# Minibinder substitutions against Nocardia phage protein Gp19/Gp15/Gp42

The target is the phage protein Gp19/Gp15/Gp42 from Nocardia.

Target sequence: MAFATVDELEAGWRPLSQAEKDRATVLLDDAAWWLKVWFKEFGDLEALAAADEELAKGLQILSRNMVRRSMTTPVDGAGQVQQSLGPMTSTIAFRNPDGNLFVYEAERDAILTLLGVNTSGAVSMTGPGL

Starting binder sequence: DDEIFEEFLEKLEEGDADKSQIAEIAFLLEIEIEEYHEDPELAEEFEEFFDKFFAGEFSEEEAAEKLIEFIRIFLALQ

Computed backbone of the complex, before any changes:
Amino acid sequence: MAFATVDELEAGWRPLSQAEKDRATVLLDDAAWWLKVWFKEFGDLEALAAADEELAKGLQILSRNMVRRSMTTPVDGAGQVQQSLGPMTSTIAFRNPDGNLFVYEAERDAILTLLGVNTSGAVSMTGPGL
Amino acid sequence: DDEIFEEFLEKLEEGDADKSQIAEIAFLLEIEIEEYHEDPELAEEFEEFFDKFFAGEFSEEEAAEKLIEFIRIFLALQ
């Protein structure tokens, strides 16, 4: 159902209170739903992840990033993430209607690479890759 | 795939990667290190770097230098 567990989120971040774990459970389910919607044109993302360990790991990491951002950003994060706070691009590729779950272009491009899709300006080779 | 990371290393060393590409390479390396059980200490070290990197604790240049070091270690263990 979800691509990441609360335990995986906690392990990559910090210990969470029970109230935070309860909220994270809902957000991880929401993130999985939106990821399946956003990548729908490439197929059933859940089935693809079940058949591909690298894709499953990438979706796990991405789900953790999405939820951690949602739980640590008290304002609409889209406007603030436009600032270059580090090497990560601030350009948002996908955002849910509530605005609290989103994916950066670099993260989208990484998933596309794992799906075997060439991306413009991607770090993958030009030509038929794989 | 070792060849793809050798190409990433060359791109990073030449200064040819922009911020978005550095982030994509870091994401892909995290996947490979977490999937590969060769050295759990390397996985722990990279995850610490990865968290700090996406938290914005490194300049673009510092992030590229650190990523180059991690790619070299990863490739040497293959």

All structures and changes in binding described here are computed predictions, not measurements.

## Contacts toward the target's C-terminus

Each design is compared with the reference, the best binder so far, which at first is the starting sequence. The opening substitution is L28->I in binder helix 2, where the leucine rests against the target's A110 and L114. It is predicted to be harmful. The binder can no longer be placed reliably, so the new contacts are unknown. Isoleucine is just as nonpolar, but it branches closer to the backbone, which may fit this spot poorly.

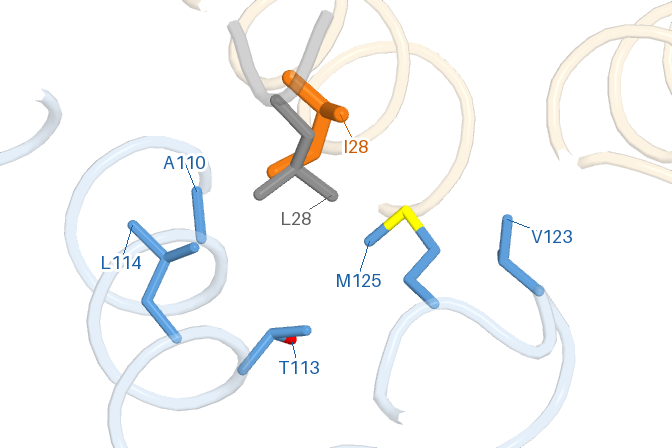
L28->I near target A110, T113 and L114, with the old side chain in gray, the new one in orange and target residues in blue. In every panel, a dashed line is a polar contact in that particular model; the text counts only contacts that most of the models share.

In binder helix 1, F8->Y adds a hydroxyl to a ring that lies against the target's V123. The prediction is essentially unchanged, and the reference stays. The tyrosine only grazes target T113 and V123, while binder I31 and E34 pick up contact with target I61. The ring's contact with V123 seems to count for little.

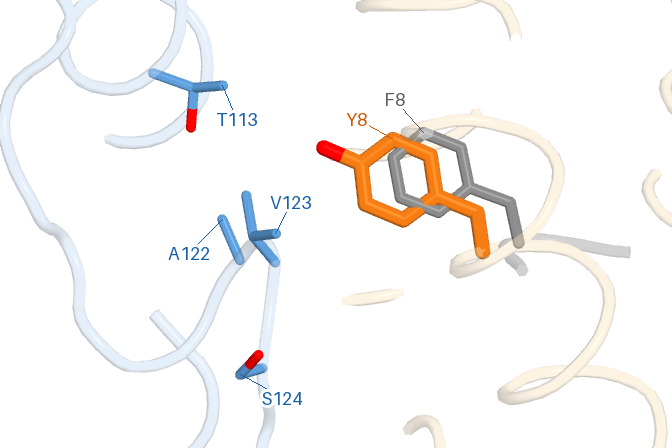
F8->Y near target T113, A122 and V123.

## Nonpolar side chains of binder helices 2 and 3

The next design combines F27->S and F50->L. Binder F27, in helix 2, sits among the target's G58, I61, L62, E107 and A110, whereas F50, in helix 3, just brushes I61. The calculation disfavors the pair and finds no dependable binding position. A small, polar serine would probably leave the largely nonpolar space between these target helices unfilled, although its effect cannot be separated from that of F50->L.

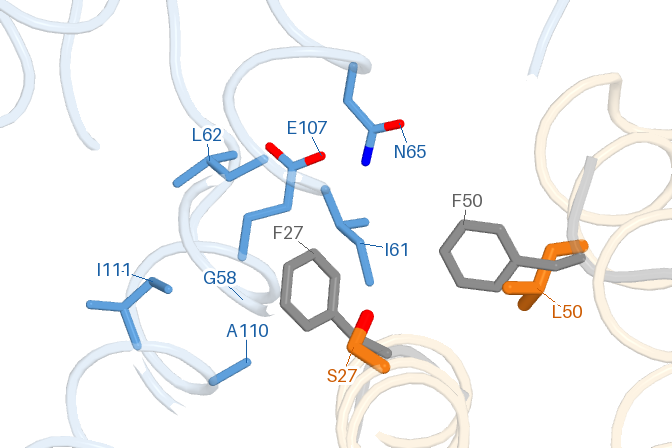
F27->S and F50->L, with the variant laid onto the earlier design's pose, near target G58, I61, L62, E107 and A110.

F54->V shrinks a side chain of binder helix 3 that touches the target's M88. This is predicted to be harmless but brings no gain, so it is not kept. Valine makes only glancing contact with target L85 and M88, and binder I31 loses touch with target L114. At this stage the large ring appears dispensable.

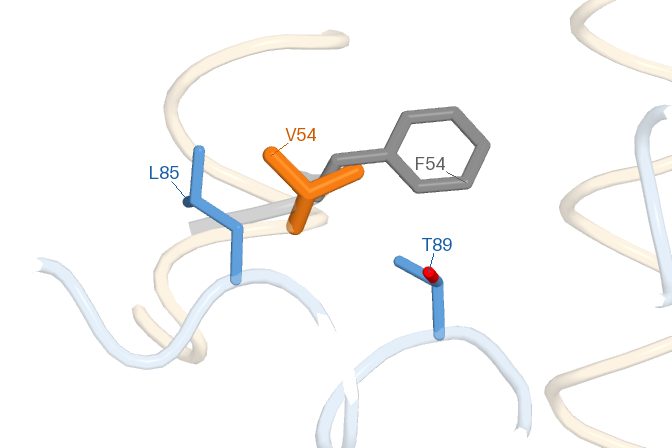
F54->V, with the old binder laid onto the new pose, near target L85 and T89.

Next door, F53->M replaces a binder ring that leans on the target's P87. The design comes out level in the prediction, leaving the reference in place. Methionine meets target M88 instead, as does binder I22, while binder F27 reaches target I111 and binder E34 reaches I61. A flexible nonpolar chain can apparently stand in for the ring.

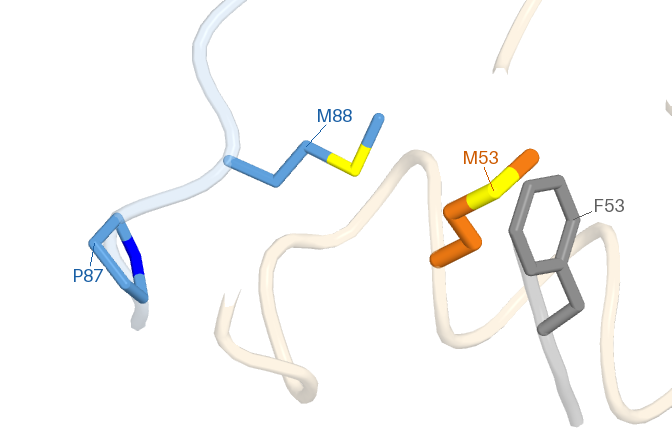
F53->M beside target P87 and M88.

Back in binder helix 2, I31->M alters a residue nestled against the target's E54, K57, G58 and L114. It comes out behind in the prediction, with the binder's placement left uncertain. Glycine has no side chain, so G58 lets the binder approach closely, and compact isoleucine may match that surface better than a longer, more mobile methionine.

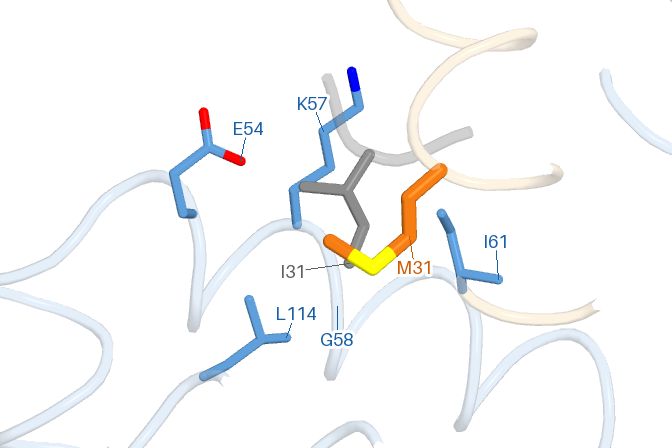
I31->M among target E54, K57, G58, I61 and L114.

F27->L and I31->T together change the binder residues that share target G58, with F27 also covering I61, L62, E107 and A110, and I31 covering E54, K57 and L114. The combination is predicted to be harmful, and again no trustworthy complex emerges. Leucine is smaller than phenylalanine, and threonine is smaller and more polar than isoleucine. Either could spoil a close nonpolar fit.

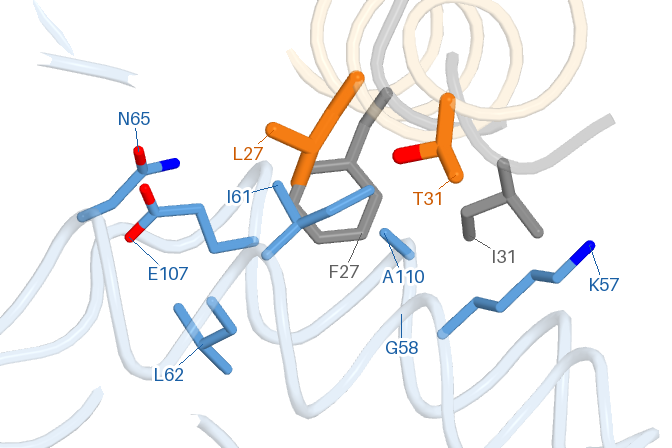
F27->L and I31->T near target K57, G58, I61, L62, E107 and A110.

## Along binder helix 2 and across to helix 3

Another design pairs E35->L with A55->G. Binder E35, in helix 2, lies near the similarly negative target E53, while binder A55, in helix 3, has no consistent contact with the target. The design comes out far ahead in the prediction and becomes the reference, carrying both substitutions forward.

L35 lies against target E54 and K57, and G55 makes no lasting contact. Binder I4 takes over from F8 at target V123, binder E24 gains target A122, and binder E34 gains target I61. Leucine plausibly relieves charge repulsion while covering the hydrocarbon stems of glutamate and lysine. Neither substitution is tested alone, however, so the gain belongs to the pair.

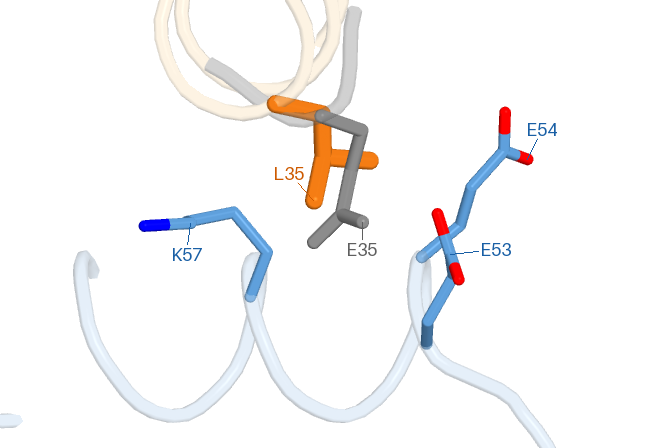
E35->L beside target E53, E54 and K57.

I25->L and E47->D are both conservative substitutions. Binder I25, in helix 2, touches target A122, and binder E47, in helix 3, touches target G12. Together they are disfavored by the calculation. L25 has no stable contact, and D47 only skims target G12 and R64. Binder F8 and Q21 also lose target A122, and binder I4 loses V123. The altered branching at 25, the shorter reach at 47, or both may be responsible.

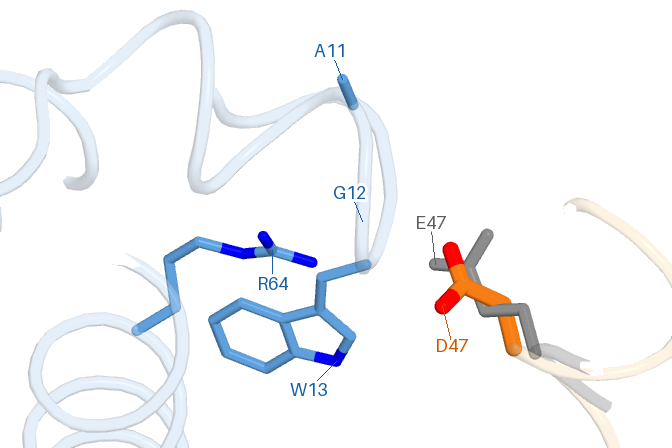
E47->D near target G12, W13 and R64.

Q21->F puts an aromatic ring early in binder helix 2, where glutamine contacts the target's A122. The substitution is predicted to be harmful. The ring finds no regular partner, binder E24 and I25 both part from A122, and E24 loses its hydrogen bond to that residue's backbone. The bulky ring probably unsettles this stretch of the target.

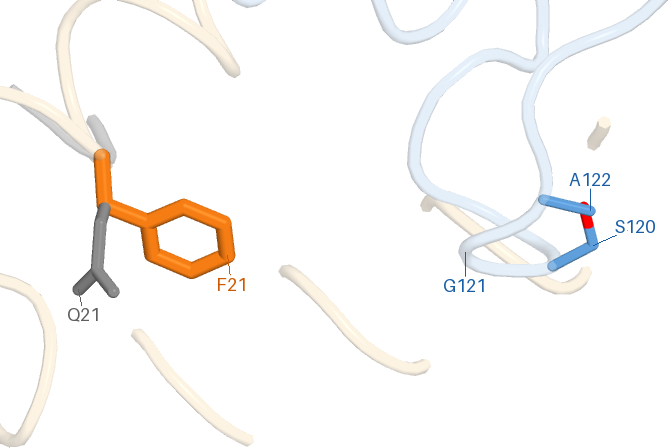
Q21->F near target S120, G121 and A122.

With E32->S, binder helix 2 gives up a negative charge close to the target's E54. This design falls behind in the prediction. Serine makes no persistent contact, binder Y36 gains a hydrogen bond to target E54, and binder F50 leaves target I61. These changes do not clearly explain the result, though serine's weaker tendency to form a helix could outweigh any relief from repulsion.

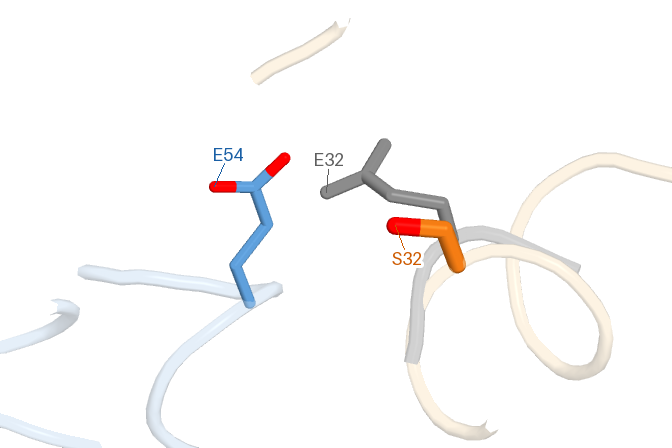
E32->S beside target E54.

## The side facing target I61 and G12

E30->W replaces a glutamate of binder helix 2 that rests on the target's I61. The calculation favors it, and the design becomes the reference. Tryptophan spans target I61 and N65. In helix 3, binder E47 gains contact and a salt bridge with target R68, and binder F54 reaches target S90, although binder F50 loses I61. A broad ring likely covers the nonpolar I61 better than a charged side chain does.

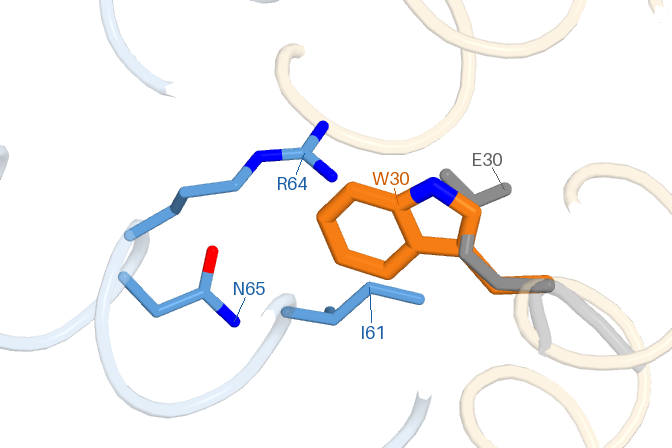
E30->W near target I61, R64 and N65.

E47->Q removes the charge from a binder residue that now touches target G12 and R68 and forms salt bridges with R64 and R68. It is predicted to be helpful and is carried into a new reference. Glutamine stays against R68 and hydrogen bonds to both that residue and the backbone of G12. Unlike aspartate, it keeps glutamate's length, and its amide can donate as well as accept hydrogen bonds. That versatility may be worth more here than the salt bridges.

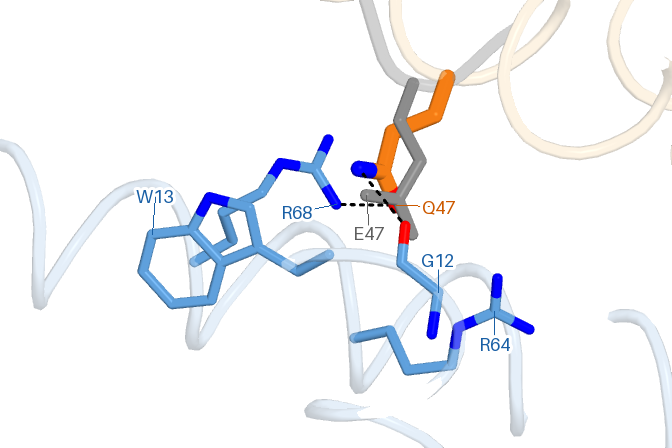
E47->Q among target G12, W13, R64 and R68.

## Outer parts of the interface

S20->R and E24->K add positive charge to the binder around the start of helix 2. S20 lightly touches target A106. E24 contacts target D109, A110 and A122 and hydrogen bonds to T113, with its charge close to that of D109. The pair makes no appreciable difference to the prediction and is not adopted.

R20 forms salt bridges with target E105 and D109 but also approaches the positive R108. K24 keeps D109, A110 and the bond to T113 and adds a hydrogen bond to target T119, while both it and binder I25 lose A122. The gains and losses may simply cancel.

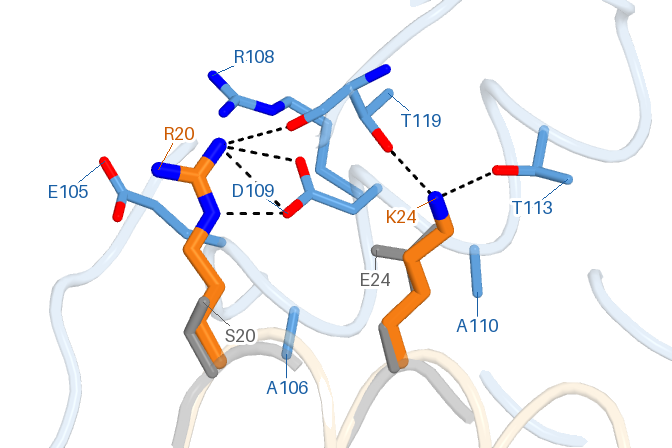
S20->R and E24->K near target E105, R108, D109, T113 and T119.

E7->A changes a residue of binder helix 1 with no regular target contact, and it comes with F53->I, whose original ring now just skirts target T89 and S90. This design is disfavored by the calculation. A7 and binder F8 meet target T126, binder Q21 meets M125, and binder I31 regains L114. I53 keeps only a faint contact with T89, and binder F54 loses target E107. The contacts give no clear explanation, and neither substitution can be singled out.

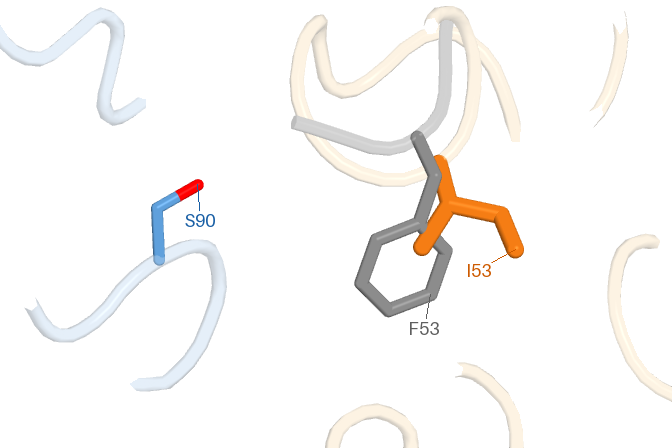
F53->I near target S90.

L35->M and F54->M place methionines in binder helices 2 and 3. L35 currently lies along target E53, E54 and K57, and F54 against target S90, Y104 and E107. The pair is predicted to be harmless, with no advantage over the reference, which stays. M35 preserves leucine's contacts, but M54 keeps only Y104. Binder F8 gains target V123 and binder F50 gains target E107, while binder I31 loses target E54. Both positions seem to tolerate a flexible nonpolar side chain.

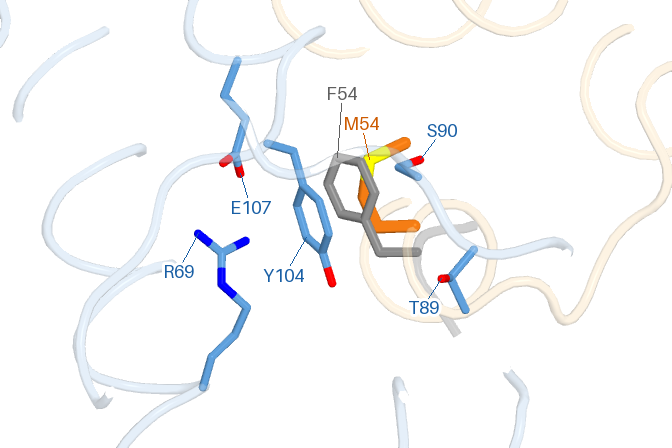
F54->M near target S90, Y104 and E107.

F8->Y is tried again on the current reference, where binder F8 has no sustained contact with the target. It comes out behind in the prediction. Tyrosine touches target V123, binder I25 shifts from target A122 to V123, binder F54 loses target E107, and binder D1 comes near the similarly charged target E54. Since the same substitution was neutral earlier, its effect probably depends on how the rest of the binder sits.

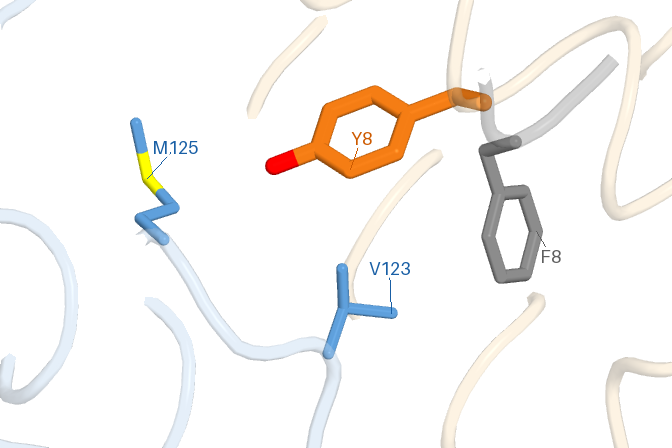
F8->Y near target V123 and M125.

## The whole interface

The best design overall is the reference established by E47->Q, which also carries E30->W, E35->L and A55->G. It comes out far ahead of the starting binder in the prediction, and its interface is modelled with confidence.

Final binder sequence: DDEIFEEFLEKLEEGDADKSQIAEIAFLLWIEIELYHEDPELAEEFQEFFDKFFGGEFSEEEAAEKLIEFIRIFLALQ

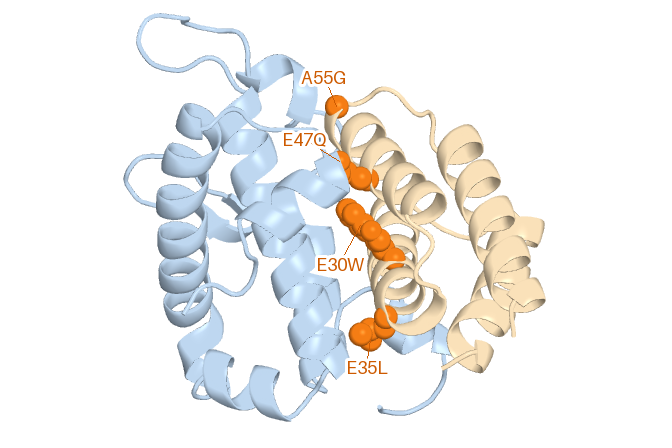
The final complex, with the target in pale blue, the binder in pale orange and the side chains that differ from the start as orange spheres.

The predictions favor a binder whose helix 2 presents closely fitting nonpolar side chains to the target helices bearing G58, I61 and L62 and A110 and L114. Binder F27, L28 and I31 form this core, and every design that alters them loses its reliable placement, even with similar replacements. Beside the core, the calculation favors a large aromatic at binder position 30, over target I61 and N65. Leucine or methionine suits position 35, along target E53, E54 and K57, although the evidence there comes from paired substitutions.

Around the rim, the preferred model has glutamine at binder position 47, linking the target's G12 backbone and R68. It also retains salt bridges from binder E34 to target K57 and R64 and from binder D51 to R68, which no design tests directly. Binder position 54 appears to accept several nonpolar side chains.

The predictions argue against reshaping the core, placing a bulky ring at binder position 21 beside target A122, or using serine at 32 or, in the final setting, tyrosine at 8. Charge matching alone is a poor guide to predicted binding here: removing a like charge at 32 is disfavored, adding salt bridges at 20 alongside E24->K gains nothing, and trading those at 47 for hydrogen bonds is favored.